Interface mutations in a minibinder against an archaeal metal-binding protein

The target is a metal-binding protein from Archaea, or possibly one domain of it.

Target sequence: MQIMARSCRYPELLEQCRGRKVYMWTCNTCARICGIGGDANARSLGERLSADGIDIVGYGSTGASCIASNVRKCQTPEIAGCDTILSLTCDIGAKLCGAVSGKEVLNPVCTLGAGYRDDGKVCRLMRTDGSDPALSEEAERRGLPPGPFRGAPEGPAYLYSL

Starting binder sequence: GEFWRKLLEENPKISRLVDEAIEAFGEGEFKENFRLILEIVREIESEEELVRIAKALRKSDDDLVPAIAIHIAHVWKTLNGDDLDLLKLQ

The predicted pose of the binder on its target:
């Protein structure tokens, strides 16, 4: 699966959304498992943005945002009214929703590479040397804090500053 | 049943591993799913074979099966240092 972290803090995301009609888009597989997306997180974030004055025109999701046919099938008519899609997906999912819709995409997610979420709900990033996955040089290169990613049901605990 | 199984009939080991990976993922056994994907990737001999397998899996109506194809491609790219454009698997 793809291992991801949120790439910015909420105030920065709010500023990027100001003055825009926003459509919330997410993936219920990798993004949900990593805790940066999924239906519950997309709803919670959209409601928070709306409370802060952002026009949220709709919500859409799919089981696999990295598959173009799923993106076409699952996007709702409300997407036509948006200026911007806020994509809580991996980078492939963000590229595809932009290509399918023709809309500008905000993807406040850092896609780190292949890995899995372990039994302790810690995301493990695969290493190229065949050792066990770990958050590694890739996270440091992107300015993310060292340590395991943690799926949390709430708040900015998964939002890392770049 | 699935159409992709007929396309992989010539490689019954890969077909079996894909079935096991789908089951592990659906059960939330993500470490086992990842181990199975690594084993699948080690059975793949070329980028051409990877693309053929990925396209066959993407024809499934089940969201999990096409997603497994992309996960296989991610692991392949990581292990082989490959410049594979994952958008070409669409």
């Amino acid at each position: 699966m793809q291992i991801m972290a949120r790439s910015c803090r909420y105030p920065e995301l709010l500023e990027q959304c100001r003055g825009r009609k926003v459509y919330m888009w997410t993936c219920n597989t990798c993004a949900r498992i990593c805790g940066i997306g999924g239906d519950a997180n997309a709803r919670s974030l959209g409601e928070r943005l709306s409370a802060d004055g952002i026009d949220i025109v709709g919500y859409g999701s799919t089981g696999a945002s990295c598959i173009a046919s799923n993106v076409r099938k699952c996007q709702t008519p409300e997407i036509a009214g948006c200026d911007t899609i806020l994509s809580l997906t991996c980078d492939i999912g963000a590229k595809l929703c932009g290509a399918v819709s023709g809309k500008e995409v905000l993807n406040p997610v850092c896609t780190l590479g292949a890995g899995y979420r372990d039994d302790g709900k810690v995301c493990r990033l695969m290493r190229t040397d065949g050792s066990d996955p770990a958050l590694s040089e890739e996270a440091e290169r992107r300015g993310l804090p060292p340590g395991p990613f943690r799926g949390a049901p709430e708040g900015p605990a998964y939002l890392y500053s770049l | 049943g699935e159409f992709w199984r007929k396309l992989l009939e010539e490689n019954p080991k890969i077909s079996r591993l894909v079935d096991e990976a789908i089951e592990a993922f659906g059960e939330g056994e993500f470490k086992e799913n990842f181990r199975l994907i690594l084993e699948i990737v080690r059975e793949i001999e070329s980028e051409e074979e990877l693309v053929r397998i990925a396209k066959a899996l993407r024809k499934s109506d089940d969201d999990l099966v096409p997603a497994i194809a992309i996960h296989i491609a991610h692991v392949w790219k990581t292990l082989n240092g490959d410049d594979l454009d994952l958008l070409k698997l669409q």

Every structure and outcome here reflects how a prediction model sees the interface, and none is a laboratory measurement.

The first design combines H74L and Q90N and is a better predicted binder than the starting sequence. Binder Leu74 gives up the histidine's hydrogen bond to target Gln2 but stays against that residue and also reaches Ala114. Binder Asn90 keeps the hydrogen bonds to the target backbone at Cys66 and Ala68, while its packing moves from Leu96 to Ile67 and Ala68. Binder Leu87 also gains target Lys95. A closer fit at either mutated site could account for the gain, and this design becomes the incumbent.

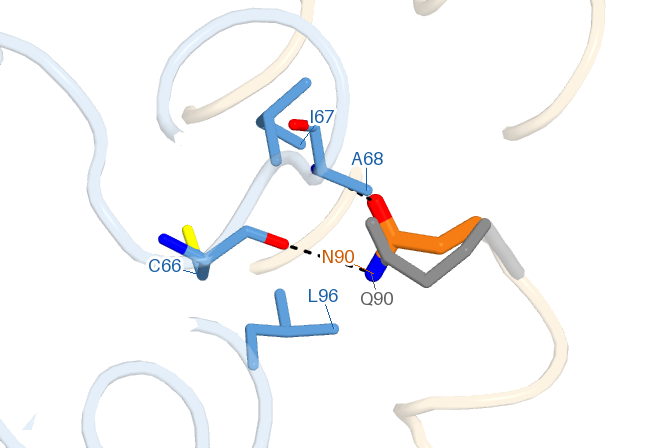
Q90N is shown with the old side chain in gray, the new one in orange, and target Cys66, Ile67, Ala68 and Leu96 in blue. These views use one predicted model apiece and draw its polar contacts as dashes; the text counts only contacts that most of the models share.

With F34Y and L74M, the design scores below the incumbent. Binder Tyr34 retains target Tyr116 and Met126 but loses Gly115, perhaps because the added hydroxyl displaces the ring. Binder Met74 meets the same residues as the leucine, although its greater flexibility may carry a cost. Neither mutation is kept.

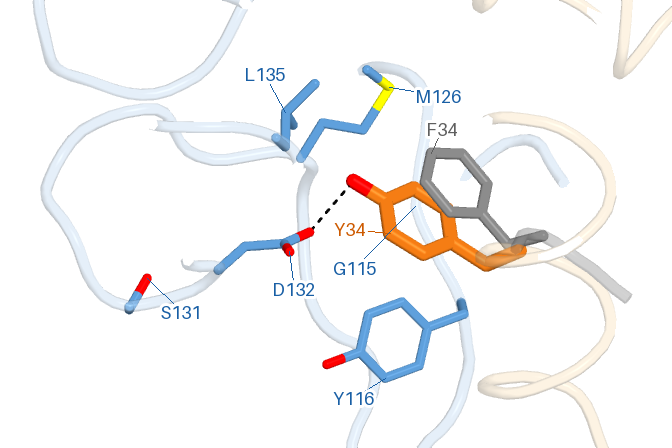
F34Y is shown with target residues including Gly115, Tyr116 and Met126.

L87A with N90F is predicted to destabilize the complex. Binder Ala87 keeps target Lys95 but no longer reaches Leu96. Binder Phe90 only grazes target Cys66 and Leu96, and the hydrogen bonds to the target backbone disappear. The loss of either a nonpolar contact or a hydrogen-bonding amide could explain the result, and the incumbent stands.

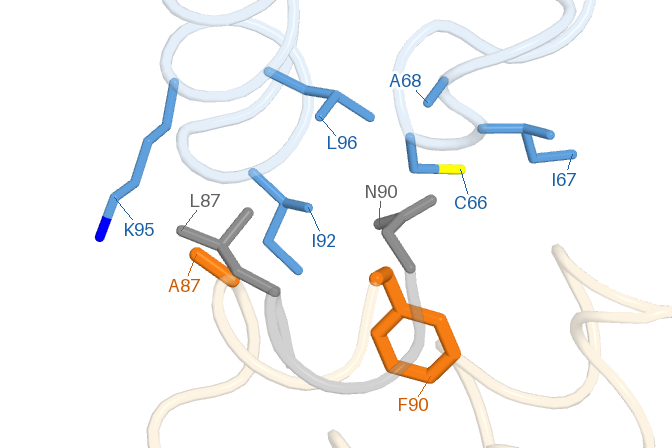
N90F and L87A are shown with target Cys66, Ile67, Ala68, Ile92, Lys95 and Leu96.

F25L and F30Q together give a much poorer predicted binder. Binder Leu25 loses target Ile33 and hardly reaches Thr29. Binder Gln30 still lies against target Ile33 and Arg117 and adds a hydrogen bond to the arginine, but the binder shifts and its Leu74 leaves target Ala114. The new bond apparently cannot make up for removing two aromatic rings around target Ile33, and the pair is dropped.

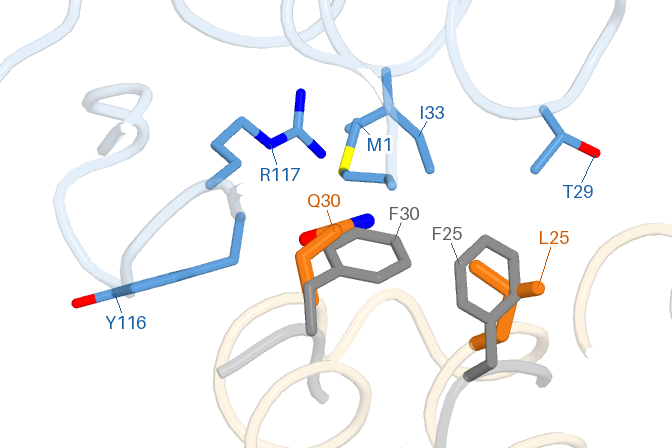
F30Q and F25L are shown with target residues including Thr29, Ile33 and Arg117.

With R42V and H71V, the modelled interface deteriorates sharply. In the incumbent, binder His71 rests on target Met1 and Cys30, whereas binder Arg42 only brushes target Ala134. The mutant cannot be placed reliably on the target, so its contacts offer no explanation. Both mutations are discarded.

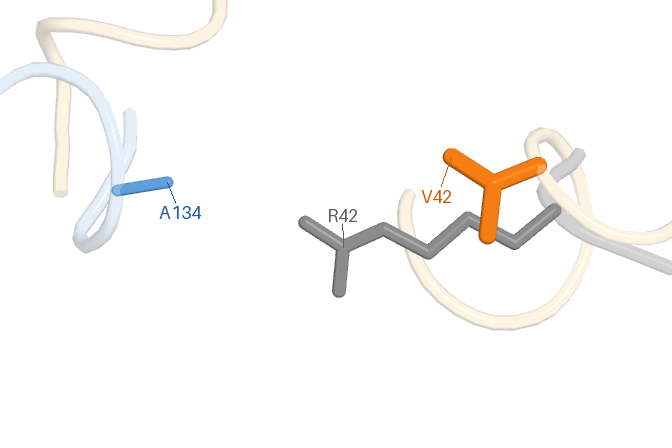
R42V is overlaid on the earlier design's pose, beside target Ala134.

The single mutation A73G is predicted to stabilize the complex. Neither alanine nor glycine at this helical binder position makes a lasting contact with the target. Elsewhere, binder Asp63 settles against target Asn70, and binder Asn90 loses its packing with target Ala68. Removing the methyl group may let the helix adjust, but the contacts do not establish a cause. Gly73 joins Leu74 and Asn90 in the incumbent.

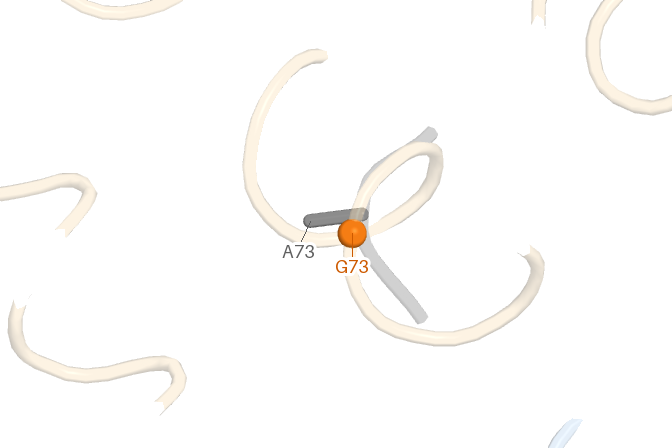
A73G is shown with no target residue near enough to be drawn.

The design carrying F30L and D63N scores far below the incumbent. Binder Asp63 forms a salt bridge with target Lys73 and lies against Asn70, whereas the neutral asparagine loses the bridge and scarcely meets Asn70. Binder Leu30 keeps target Ile33 and Arg117, though without a flat aromatic face. Either the missing charge or the missing ring may be responsible. New contacts with target Ala134 and Leu144 do not compensate, and the pair is rejected.

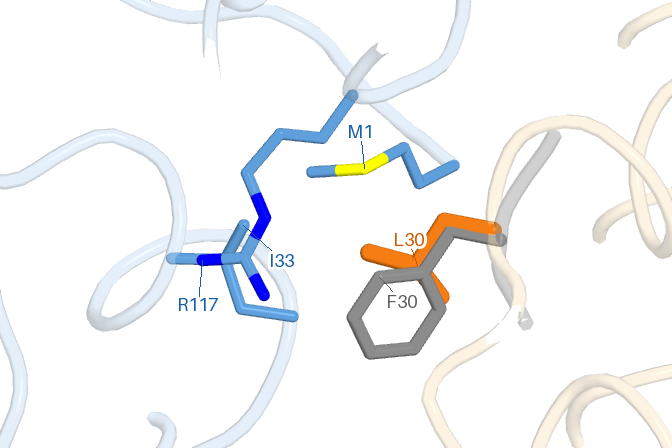
F30L is shown with target Met1, Ile33 and Arg117, with the old binder overlaid on the new pose.

P66M with I70E is predicted to destabilize the complex strongly. Binder Pro66 and Ile70 normally cover target Ile67 and Cys66, respectively. In the mutant the binder sits differently, with its Met66 making no stable contact and its Glu70 lying against target Ile92. A carboxylate is plausibly ill suited to this nonpolar patch, although the methionine may also contribute. The incumbent is unchanged.

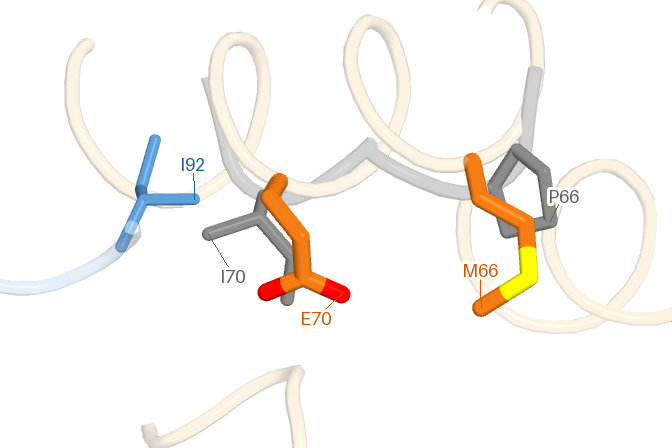
I70E and P66M are shown with target Ile92, with the old binder overlaid on the new pose.

I70Y alone yields a much poorer predicted binder. Binder Tyr70 keeps target Cys66 and extends to Ile92. Contacts also appear with target Ala139 and Arg142, while binder Asp63 loses its packing with target Asn70. These scattered changes suggest that the larger ring disturbs how the binder is seated, so isoleucine stays.

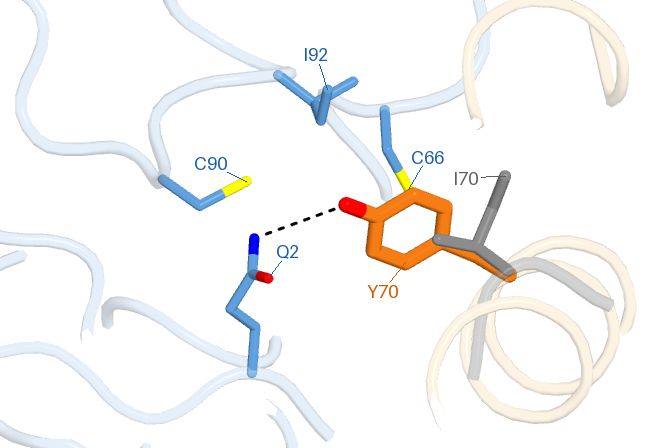
I70Y is shown with target Gln2, Cys66, Cys90 and Ile92, with the old binder overlaid on the new pose.

With V75I, the modelled interface deteriorates. Both side chains touch target Met126, so the extra carbon finds no new partner, and binder Asp63 again loses its packing with target Asn70. Valine may already fill the available space, and it is retained.

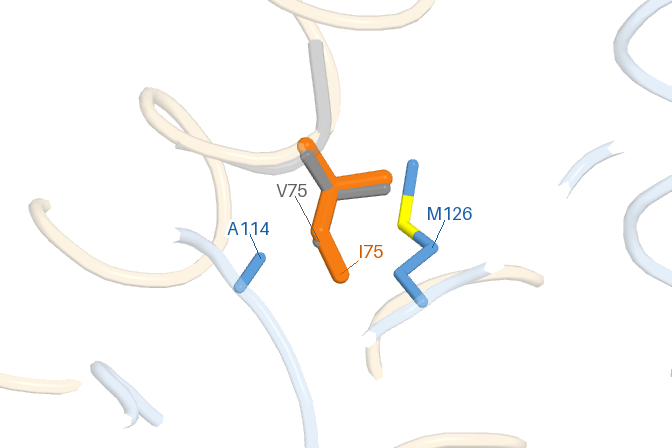
V75I is shown with target Ala114 and Met126, with the old binder overlaid on the new pose.

The design with E27N and F30Y scores above the incumbent. Binder Tyr30 preserves the phenylalanine's contacts with target Ile33 and Arg117, and binder position 27 has no persistent partner before or after. Nearby, binder Lys31 gains a backbone-to-backbone hydrogen bond with target Arg117 and a contact with Asp118. Binder Glu29 is no longer close to the like-charged target Asp119, and binder Leu64 meets target Gly63. Better backbone pairing and less repulsion may underlie the gain, which cannot be assigned to either mutation alone. Both are carried forward.

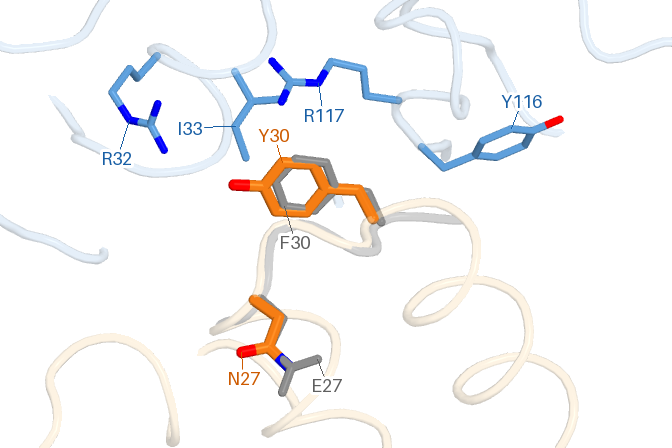
F30Y and E27N are shown with target Arg32, Ile33, Tyr116 and Arg117.

P66A and A67H make a poorer predicted binder than the new incumbent. Binder Ala66 still touches target Ile67. Binder His67, replacing an alanine with only marginal contacts, reaches target Thr29 and Ala64 and hydrogen bonds to the Gly63 backbone. However, binder Asp63 rearranges around target Asn70 and loses its salt bridge to Lys73, which may outweigh those additions. Neither mutation is adopted.

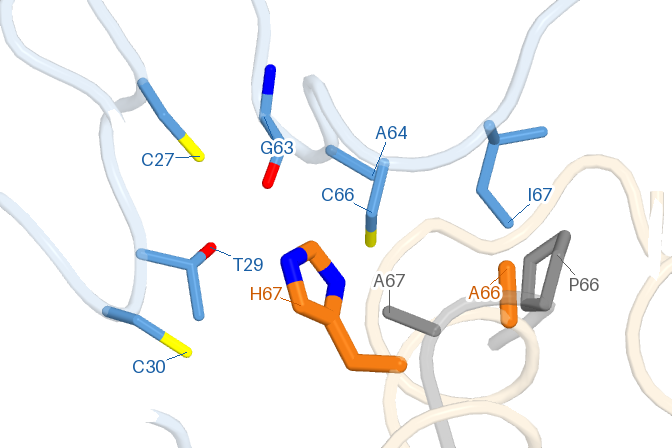
A67H and P66A are shown with target residues including Thr29, Gly63, Ala64 and Ile67.

K31D combined with P66W scores far below the incumbent. Binder Lys31 normally lies along target Tyr116, Arg117 and Asp118, and binder Pro66 against target Ile67, but the mutant has no dependable placement. An aspartate could be repelled by target Asp118 and Asp119, and tryptophan could be too bulky for the proline's site. Both explanations remain conjecture, and the pair is set aside.

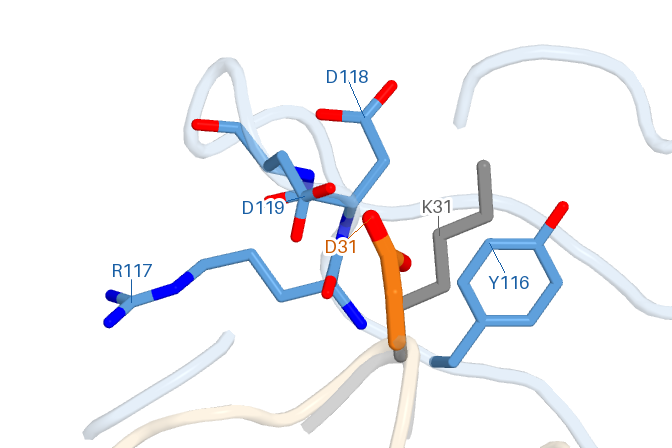
K31D is overlaid on the earlier design's pose, with target Tyr116, Arg117, Asp118 and Asp119.

After P66L and L86A, the modelled interface deteriorates greatly. Binder Leu66 keeps target Ile67 and adds Ala64, while binder Ala86 loses target Ile92. The binder shifts, picking up target Leu135 but losing the backbone hydrogen bonds to target Arg117 and Asn70. Added bulk at one site or lost nonpolar packing at the other could drive this movement, and the incumbent is retained.

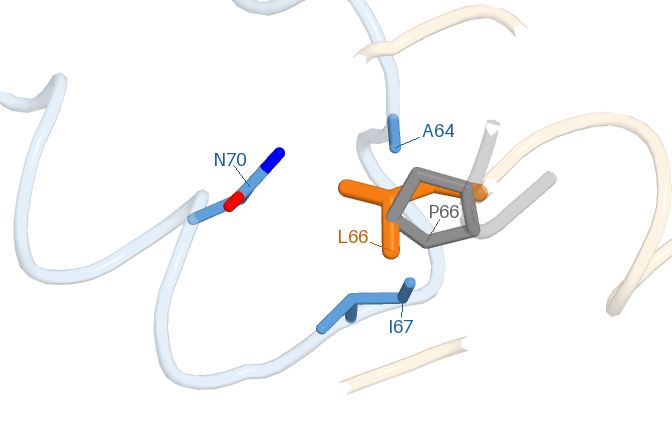
P66L is shown with target Ala64, Ile67 and Asn70, with the old binder overlaid on the new pose.

F25T and L64T are together predicted to destabilize the complex. Binder Thr64 maintains the contact with target Gly63, but binder Thr25 no longer reaches target Thr29. Although binder His71 gains target Cys30, binder Lys31 loses its backbone bond to target Arg117 and its contact with Asp118. The smaller side chains may support this part of the interface less well, and neither is kept.

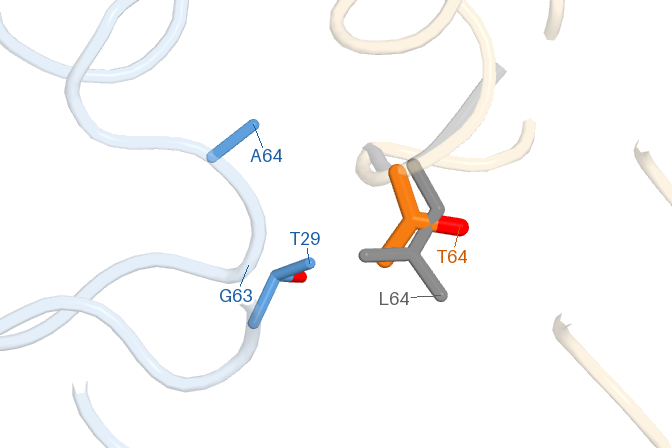
L64T is shown with target Thr29, Gly63 and Ala64.

Pairing L38W with I70Y produces a much poorer predicted binder. Binder Trp38 rests on target Met126, which the leucine only skims, but the binder adopts a different orientation in which its Tyr70 meets target Ile92 instead of Cys66 and Ile67. Because I70Y also scores poorly alone, it is the likelier cause. Both mutations are dropped.

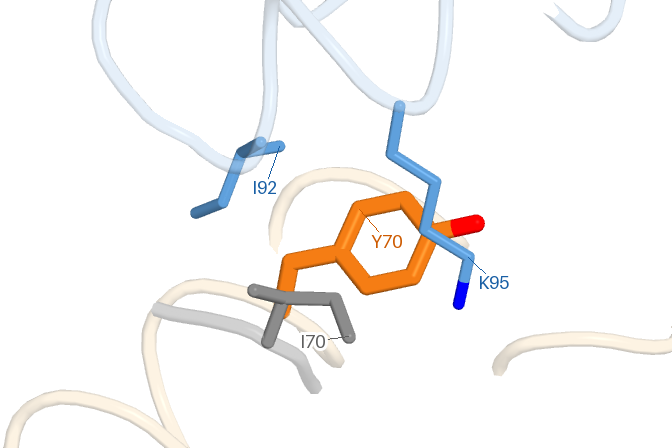
I70Y is shown with target Ile92 and Lys95, with the old binder overlaid on the new pose.

The best design overall carries E27N, F30Y, A73G, H74L and Q90N. It is a far better predicted binder than the starting sequence, and its interface is modelled with confidence.

Final binder sequence: GEFWRKLLEENPKISRLVDEAIEAFGNGEYKENFRLILEIVREIESEEELVRIAKALRKSDDDLVPAIAIHIGLVWKTLNGDDLDLLKLN

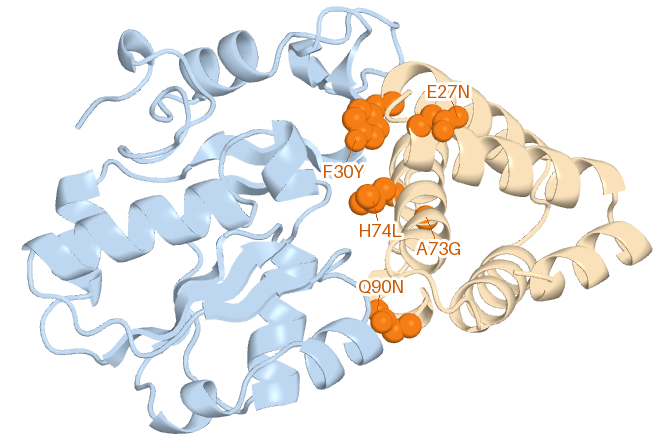
The whole final complex is shown with the target in pale blue, the binder in pale orange and the side chains that differ from the start as orange spheres.

Against this target, the predictions favor aromatic binder residues at three sites: Phe25 on target Thr29, Tyr30 on target Ile33 and Arg117, and Phe34 on target Gly115, Tyr116 and Met126. They favor compact nonpolar side chains along one binder helix, with Pro66 and Ile70 covering target Cys66 and Ile67, Leu74 meeting target Gln2 and Ala114, and Val75 meeting target Met126. Binder Leu86 and Leu87 extend this packing to target Ile92, Lys95 and Leu96. The preferred polar anchors are binder Asp63 opposite target Lys73, the binder Lys31 backbone paired with target Arg117, and binder Asn90 bonded to the target backbone at Cys66 and Ala68.

The predictions argue against extra bulk at binder positions 66, 70 and 75, acidic residues at 31 and 70, a neutral residue at 63, and alanine at 86 or 87. Most of these preferences are inferred from paired mutations. Those tested singly are glycine over alanine at binder position 73, isoleucine over tyrosine at 70, and valine over isoleucine at 75.